Mutating a helical minibinder against an Anaerolineae phosphatase

The target was a phosphatase from Anaerolineae, possibly a single domain of it: MKDIHNFLFYHEKLSSSGMPTVEQMKTVAEAGVEVVINLAPHDVPNAIPDEAKLVESLGMDYINIPVNWSTPTRDGLNVFMDTMDANKDKKIHVHCEANFRASAFITMYRILRLDWKPEEAFATMHTVWDEDAYPVWKLFIENALQRSRTGS

The starting binder had 73 residues in two helices joined by a loop: NASERRRMFFLIENRLGREQYEAARRRLIEQIAERASAGEDSEEARRELEAVQRSHEEQMREFERRWRELLAQ

This is the structural model for those sequences.
Amino acid sequence: MKDIHNFLFYHEKLSSSGMPTVEQMKTVAEAGVEVVINLAPHDVPNAIPDEAKLVESLGMDYINIPVNWSTPTRDGLNVFMDTMDANKDKKIHVHCEANFRASAFITMYRILRLDWKPEEAFATMHTVWDEDAYPVWKLFIENALQRSRTGS
Amino acid sequence: NASERRRMFFLIENRLGREQYEAARRRLIEQIAERASAGEDSEEARRELEAVQRSHEEQMREFERRWRELLAQ
């Protein structure tokens, strides 16, 4: 698992990465992952053909929550956070193309649902990328954290 | 094969950066035009556009540097 592009370890039940190869997905299963969440649309250039079938053949649950890189939405974030809550007792691996979407959504989940301090939550994501250089995502993250702080 | 995967991910990350710049630029240009036609101040949006353009130019210089390093291997 650690050789997957931009791999991040959060704790024993949570990791994220860029797009795995077919062989790397087998190592995800061997690590005891129970749920794979893919945040990339299925038609991205490096997508695994029929990823759902591959993941399920390896004994894992597959969930695709496609997040458009140029137009992320609060509905997509909310679906992701609800999916994380529904599977909180399972070992989860989240991926997209480069671990930008995955690490951002996990960071926001930790802040909004698990009450992490933003400084602490962003520290892990910032080992992979910095949203300051990505203006659409910077604004999206700021808006999501600002509005949801009021208990929505 | 490993080399091809590293190049592929490098190009993917560059595309993700370009798409962010293009989307932000488009939004800010539209915002400037809308505020101007409404008789509203657009100076903050113009400053944001200049900042986005400078940040993108810096990203492209960094991409060029890293791309040359990758090809030298």

The site combined target loops, carrying His5, Asn6, Asn46, Trp69, Glu97, Ala98 and Tyr134, with helical residues including Phe100, Ala133, Pro135, Val136 and Trp137. The binder's first helix made most of the starting contacts. All structures were computed, so every effect on binding is a prediction and none a measurement. Each variant was made from the best design so far, the incumbent, and compared with it.

The first variant combined A51R and Q59L in the second helix. Binder Ala51 had no steady contact, while Gln59 hydrogen-bonded to the backbone of target Ala133. Predicted binding was improved, and both mutations were carried forward. Leu59 gave up the hydrogen bond and packed against target Ala133 and Tyr134, whereas Arg51 sat near the like charge of target Lys138. Nonpolar packing seems the likelier source of the gain, although the mutations were not separated.

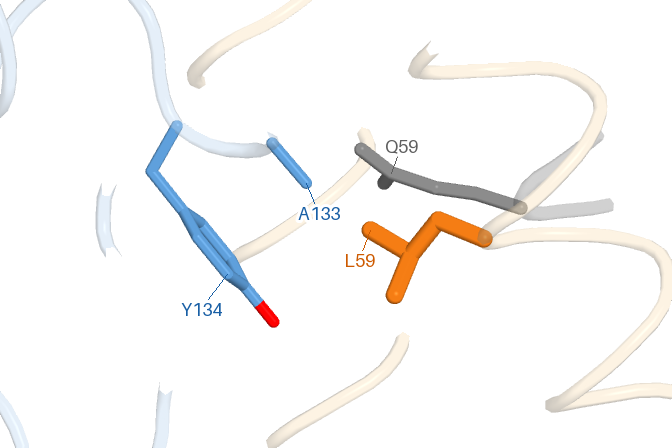
Q59L beside target Ala133 and Tyr134, with the old side chain gray, the new one orange and target residues blue. Here and below, any dashes link polar atoms that lie close in one sampled model; the text counts only contacts that most of the models share.

Next came Q20D and E64D. Binder Gln20 lay against target Trp69, Tyr134 and Val136 and hydrogen-bonded to the backbones of Trp69, Val136 and Trp137; binder Glu64 had no steady contact. The variant was superior by the score and became the incumbent. Asp20 kept the packing and the bonds to Val136 and Trp137, though the bond to Trp69 was lost, as was binder Glu19's packing on that residue. Asp64 remained out of contact. A carboxylate may suit this spot because backbone NH groups near the start of a helix are good partners for a negative charge.

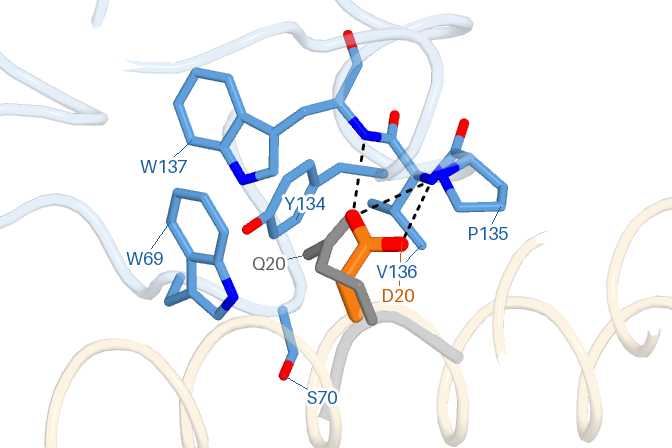
Q20D among target Trp69, Tyr134, Val136 and Trp137.

E13Q, R15S and D20S altered three charged binder residues. Glu13 hydrogen-bonded to target His5 and Asn6 and packed against Ala98 and Phe100, Arg15 formed a salt bridge with target Glu97, and Asp20 bonded to the target backbone. Predicted binding was greatly reduced. No reliable bound arrangement emerged, so the loss could not be traced to any one mutation.

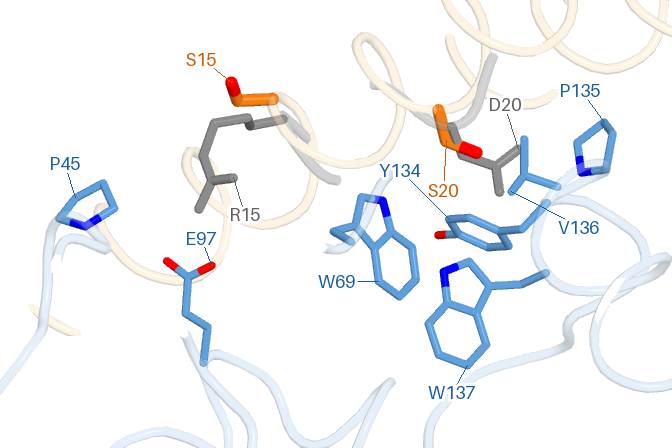
D20S and R15S overlaid on the incumbent's pose, near target Trp69, Glu97 and Val136.

E13Q was then paired with F63A, changing the partner of target His5 and Asn6 along with a binder phenylalanine that only grazed target Tyr134. This variant was far inferior by the score, and its placement was uncertain. Glutamine may be a poor substitute for the charged hydrogen-bond acceptor at position 13, but removing a large ring could also have loosened the binder's own packing.

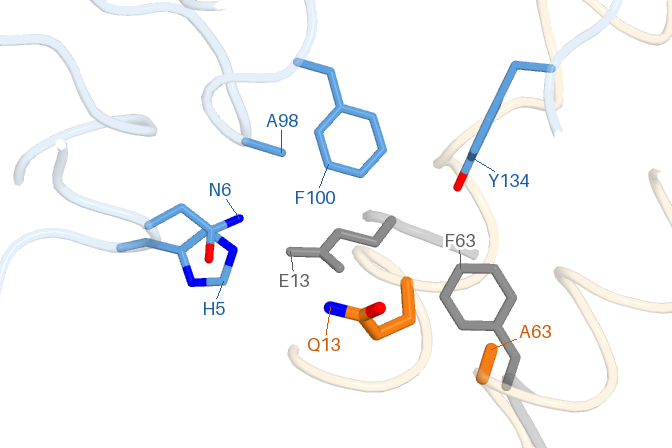
E13Q and F63A overlaid on the incumbent's pose, with target His5, Asn6, Phe100 and Tyr134.

R5Q and A24V changed opposite ends of the contact strip, where binder Arg5 rested on target Thr21 and binder Ala24 on target Pro135. The pair was predicted to impair binding severely. The complex could not be modeled with confidence. Valine's branched side chain may have crowded the proline, or the long arginine may have been missed.

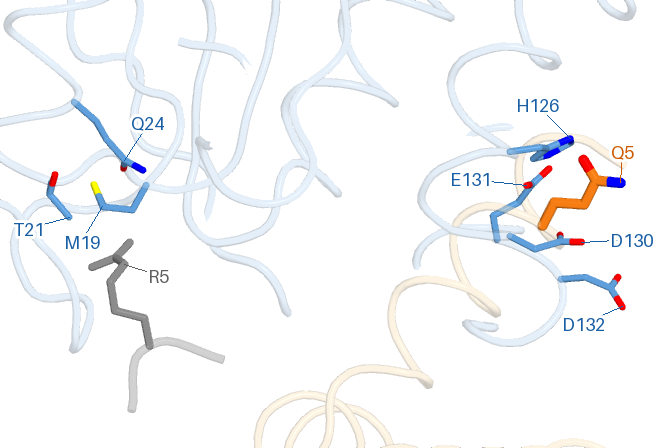
R5Q overlaid on the incumbent's pose, near target Met19, Thr21 and Gln24.

Another variant carried G17A, D20N and I29L. Binder Gly17 just brushed target Tyr134, Asp20 bonded to target Val136 and Trp137, and Ile29 had no steady contact. Predicted binding was essentially unchanged, so the incumbent stayed. Ala17 packed against Tyr134, and binder Arg15 gained contact with target Pro45, but Asn20 lost the Trp137 bond while keeping the rest. Small gains and losses may have canceled.

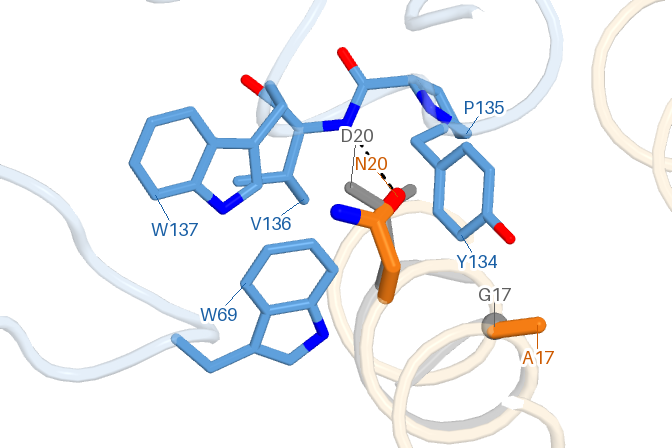
D20N and G17A with target Tyr134, Val136 and Trp137.

F9L, L16F and L59M exchanged nonpolar binder residues for others. Phe9 lay on target His5, and Leu59 on target Ala133 and Tyr134. Leu16 packed against target Trp69 and Phe100 and made a backbone hydrogen bond to Trp69. By the score the result was much inferior, with no dependable pose. Since all three stayed nonpolar, shape probably mattered; a ring at position 16, for example, might not fit beside the target's aromatic side chains.

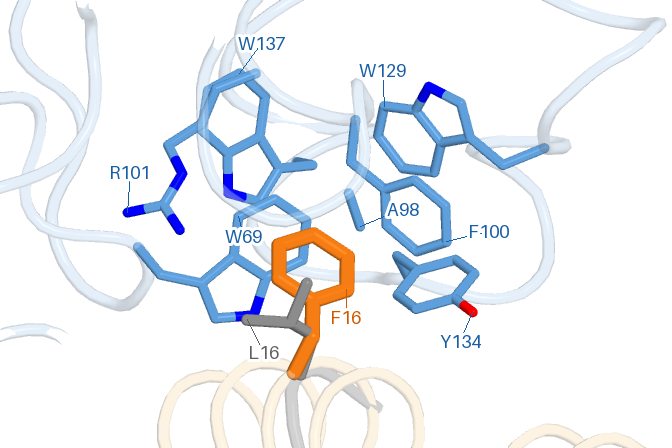
L16F overlaid on the incumbent's pose, among target Trp69, Ala98 and Phe100.

M8L and R15H replaced the binder methionine touching target Asn46 and the arginine paired with target Glu97. Predicted binding was sharply reduced, and the binder found no convincing position. Both replacements have less reach, and histidine is mostly uncharged at neutral pH, but which change mattered was unresolved.

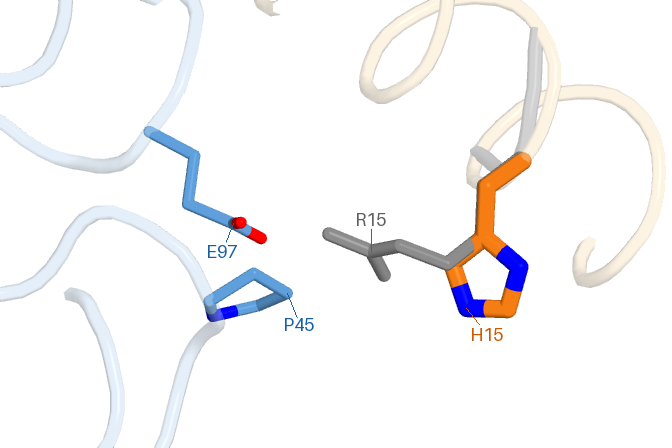
R15H overlaid on the incumbent's pose, beside target Pro45 and Glu97.

E13D and D20S shortened the binder side chains that bonded to target His5 and Asn6 and to the backbone of target Val136 and Trp137. They were predicted to impair binding strongly. Asp13 retained only its bond to His5, losing Asn6 and the packing on Ala98 and Phe100, while Ser20 merely touched Tyr134. A new bond from binder Ser55 to the backbone of target Asp132 evidently did not compensate. Both positions appeared to need enough length to reach their partners.

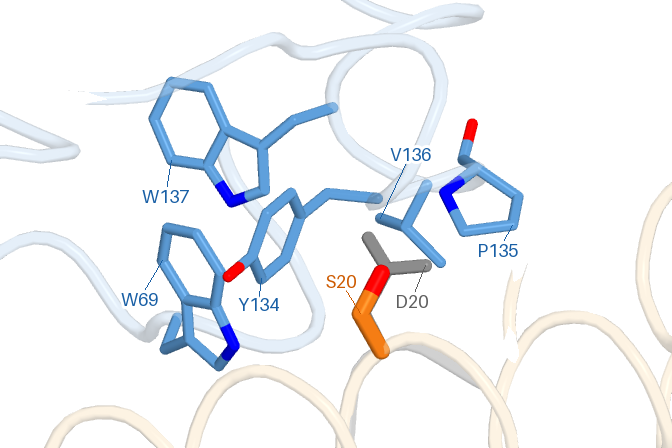
D20S with target Trp69, Tyr134, Val136 and Trp137.

I12Q, L16F and S55T followed. Binder Ile12 packed against target Asn46 and Glu97, Leu16 against Trp69 and Phe100, and Ser55 lightly met target Asp132 and Ala133. The variant was far inferior by the score and lacked a trustworthy pose. Phe16 again came under suspicion, though a polar residue at position 12 could also have disturbed the packing.

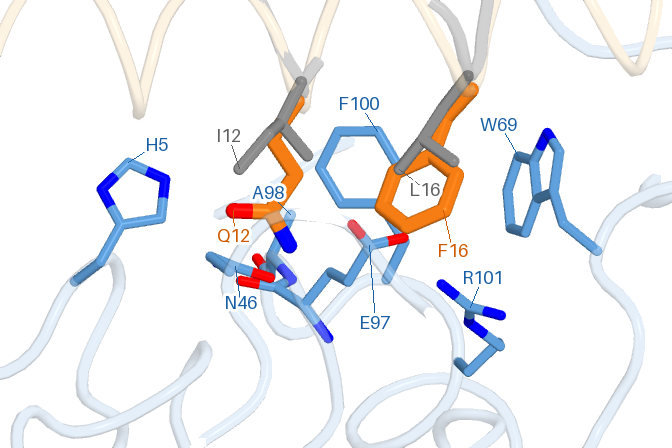
L16F and I12Q overlaid on the incumbent's pose, near target Asn46, Trp69, Glu97 and Phe100.

F9L, D20F and L59E changed the binder's contacts with target His5, with the Val136 and Trp137 backbone, and with Ala133 and Tyr134, respectively. Predicted binding was heavily reduced, and the models gave no firm placement. A phenylalanine side chain cannot replace aspartate's hydrogen bonds, and glutamate would put a charge where leucine had packed; either could have contributed.

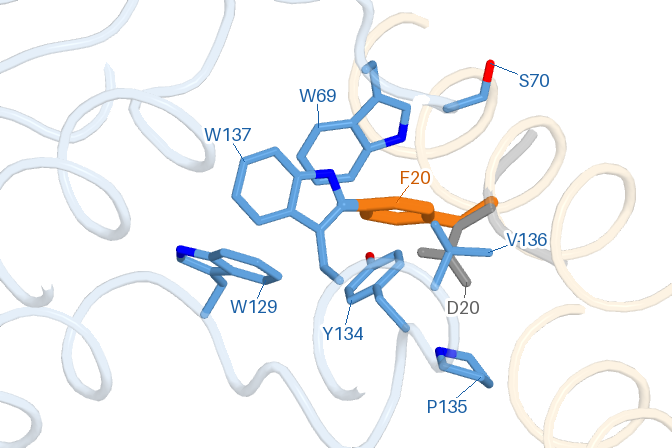
D20F among target Trp69, Tyr134, Val136 and Trp137.

F9H and E19N replaced the binder ring on target His5 and a glutamate at the fringe of target Trp69 and Ser70. The score placed this variant far below the incumbent, again without a credible pose. Histidine is smaller and more polar than phenylalanine and may have packed less well, while asparagine tends to weaken helices.

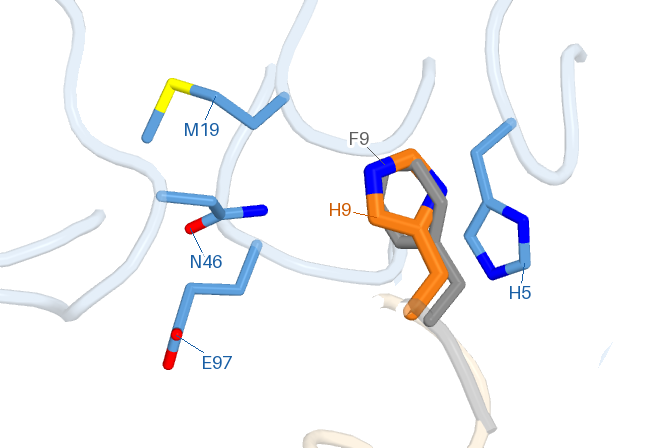
F9H overlaid on the incumbent's pose, near target His5, Met19 and Asn46.

G39S and D41S lay in the binder's loop, where neither original residue steadily touched the target. They were predicted to impair binding greatly, and the bound arrangement became uncertain. The contacts did not explain this; the turn between the helices may have been disturbed.

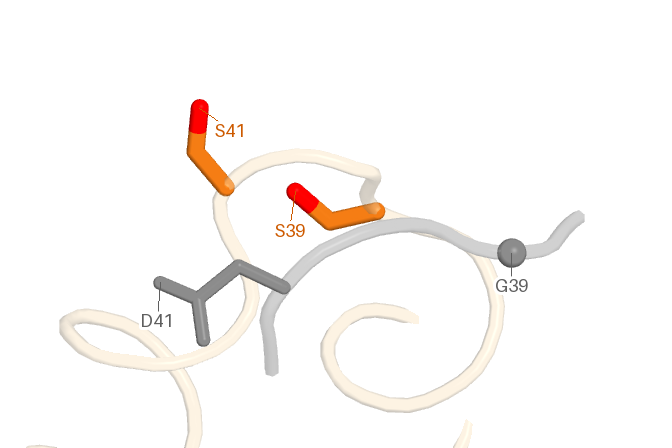
G39S and D41S overlaid on the incumbent's pose, with no target residue close enough to draw.

I12L, L16F and E19D altered the binder residues against target Asn46 and Glu97, against Trp69 and Phe100, and at the edge of Trp69 and Ser70. Predicted binding was much reduced, with no secure pose. Every variant containing Phe16 had now fared badly, which suggested excess bulk there, although it never appeared alone.

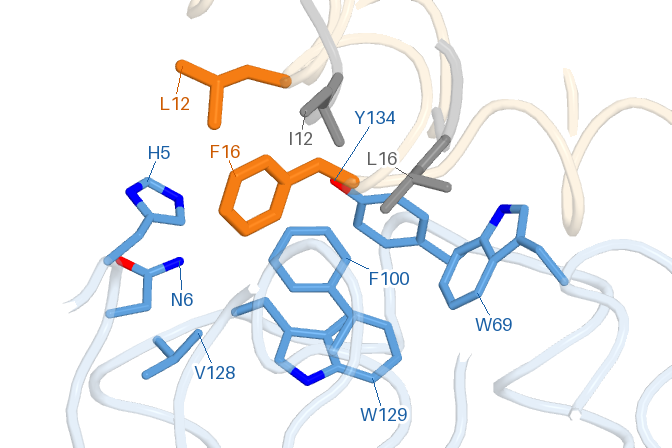
L16F and I12L overlaid on the incumbent's pose, with target His5, Trp69 and Phe100.

G17A and D20Q changed the binder glycine next to target Tyr134 and the aspartate bonded to target Val136 and Trp137. The variant was about level by the score and was not retained. Ala17 packed on Tyr134, Gln20 restored the bond to the Trp69 backbone, and binder Arg15 and Glu19 gained contacts with target Pro45 and Trp69, respectively. Extra contacts thus did not guarantee a predicted gain. Perhaps losing the charge at position 20 offset them.

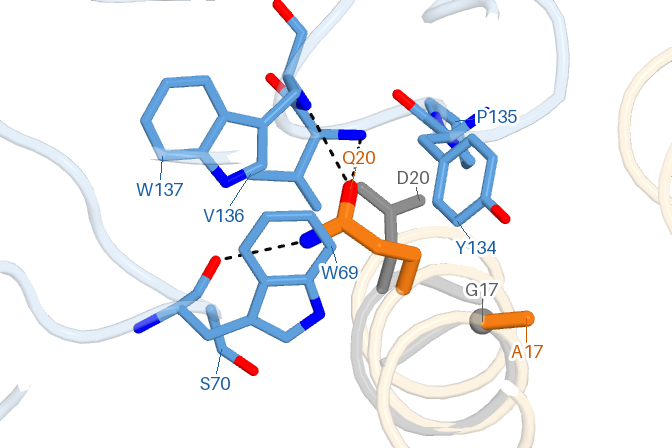
D20Q and G17A with target Trp69, Tyr134, Val136 and Trp137.

I12Y and R15K changed two binder residues that met target Glu97, the isoleucine by packing, which extended to Asn46, and the arginine by a salt bridge. This variant was markedly inferior by the score and could not be placed reliably. Lysine preserved the charge, so the bulk of tyrosine was a plausible cause.

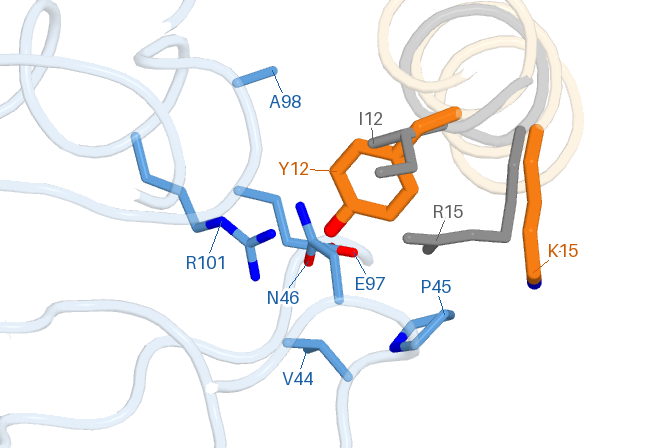
I12Y and R15K overlaid on the incumbent's pose, near target Pro45, Asn46 and Glu97.

F9N and L16V put smaller side chains where the binder met target His5 and the Trp69 and Phe100 pair. They were predicted to impair binding badly, and no well-defined complex resulted. Both replacements offer less nonpolar surface and favor helices less. With the Phe16 variants, this suggested that leucine's particular shape suited position 16.

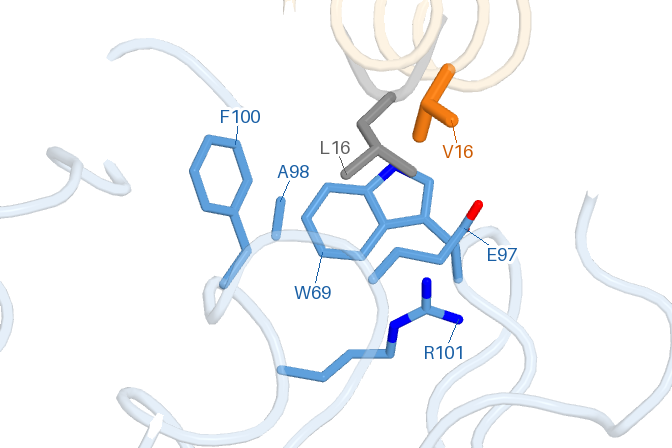
L16V overlaid on the incumbent's pose, beside target Trp69 and Phe100.

R15E and E19R swapped two binder charges. Arg15 was paired with target Glu97, while Glu19 only skimmed target Trp69 and Ser70. Predicted binding was about unchanged, and the incumbent stood. Glu15 had no steady contact, and Arg19 packed against Trp69. The salt bridge was therefore dispensable in this setting, perhaps because the new packing compensated. Its loss alone may not explain the earlier results with Ser15 and His15.

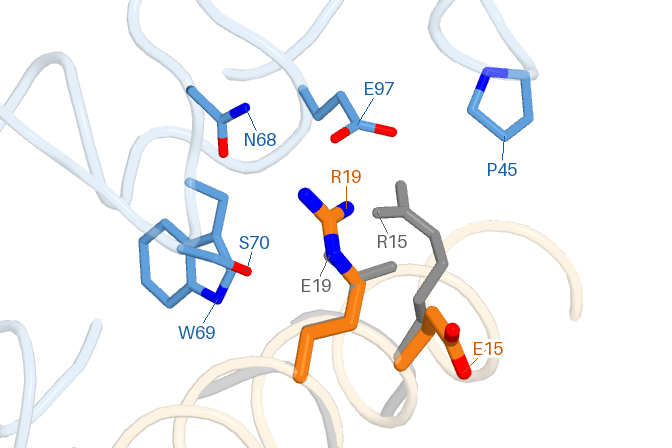
E19R and R15E with target Trp69, Ser70 and Glu97.

R6K, G17A and W67E were then combined. Binder Arg6 and Trp67 had no steady target contact, and Gly17 was marginally in touch with target Tyr134. Predicted binding was improved, and this variant became the incumbent. Ala17 packed against Tyr134, binder Arg15 gained target Pro45, and Lys6 and Glu67 stayed out of contact. Alanine may have filled a small gap and steadied the helix, this time with Asp20 preserved, although the other two mutations could have helped indirectly.

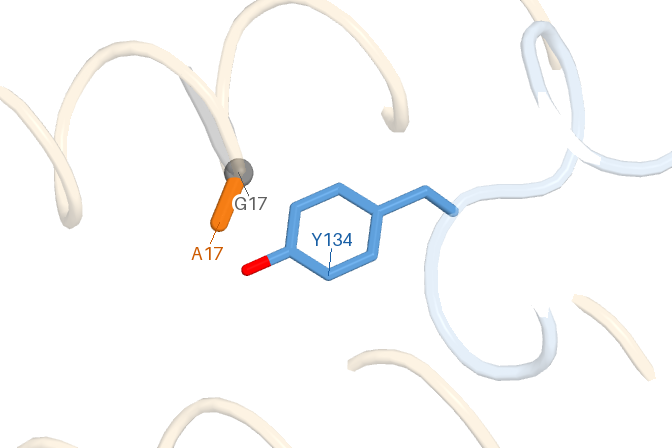
G17A beside target Tyr134.

That variant was the best overall, carrying R6K, G17A, Q20D, A51R, Q59L, E64D and W67E. It was far superior to the start by the score, and its interface was predicted with confidence. Its sequence was: NASERKRMFFLIENRLAREDYEAARRRLIEQIAERASAGEDSEEARRELERVQRSHEELMREFDRRERELLAQ

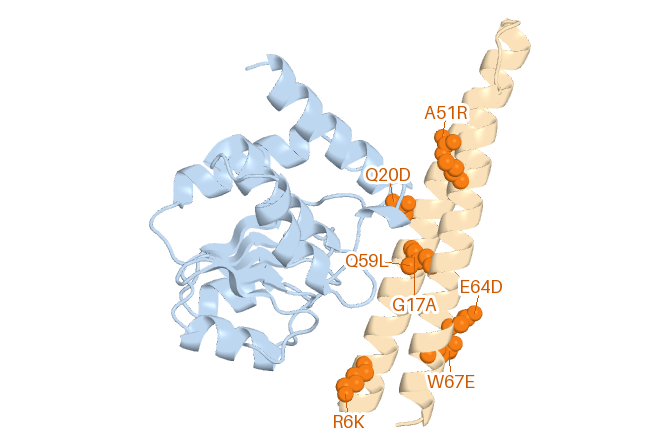
The final complex, with the target pale blue, the binder pale orange and side chains that differ from the start as orange spheres.

For this target, the predictions favored a closely fitted first helix: Phe9 on target His5, Ile12 on Asn46 and Glu97, and Leu16 against Trp69 and Phe100. They favored polar side chains with adequate reach at two binder positions, Glu13 for target His5 and Asn6, and Asp20 for the backbone of Val136 and Trp137, where asparagine and glutamine were tolerated alongside Ala17. The target surface from Ala133 to Pro135 suited nonpolar binder residues, namely Ala17, Ala24, Val52 and Leu59. Binder Arg5 and Met8 added edge contacts, while the charges at positions 15 and 19 could be swapped together. Because mutations always came in groups, the cautions are provisional: the predictions disfavored resizing positions 9, 12 and 16, shortening or neutralizing Glu13, placing serine or a ring at position 20, and assuming that the binder's loop was free to change.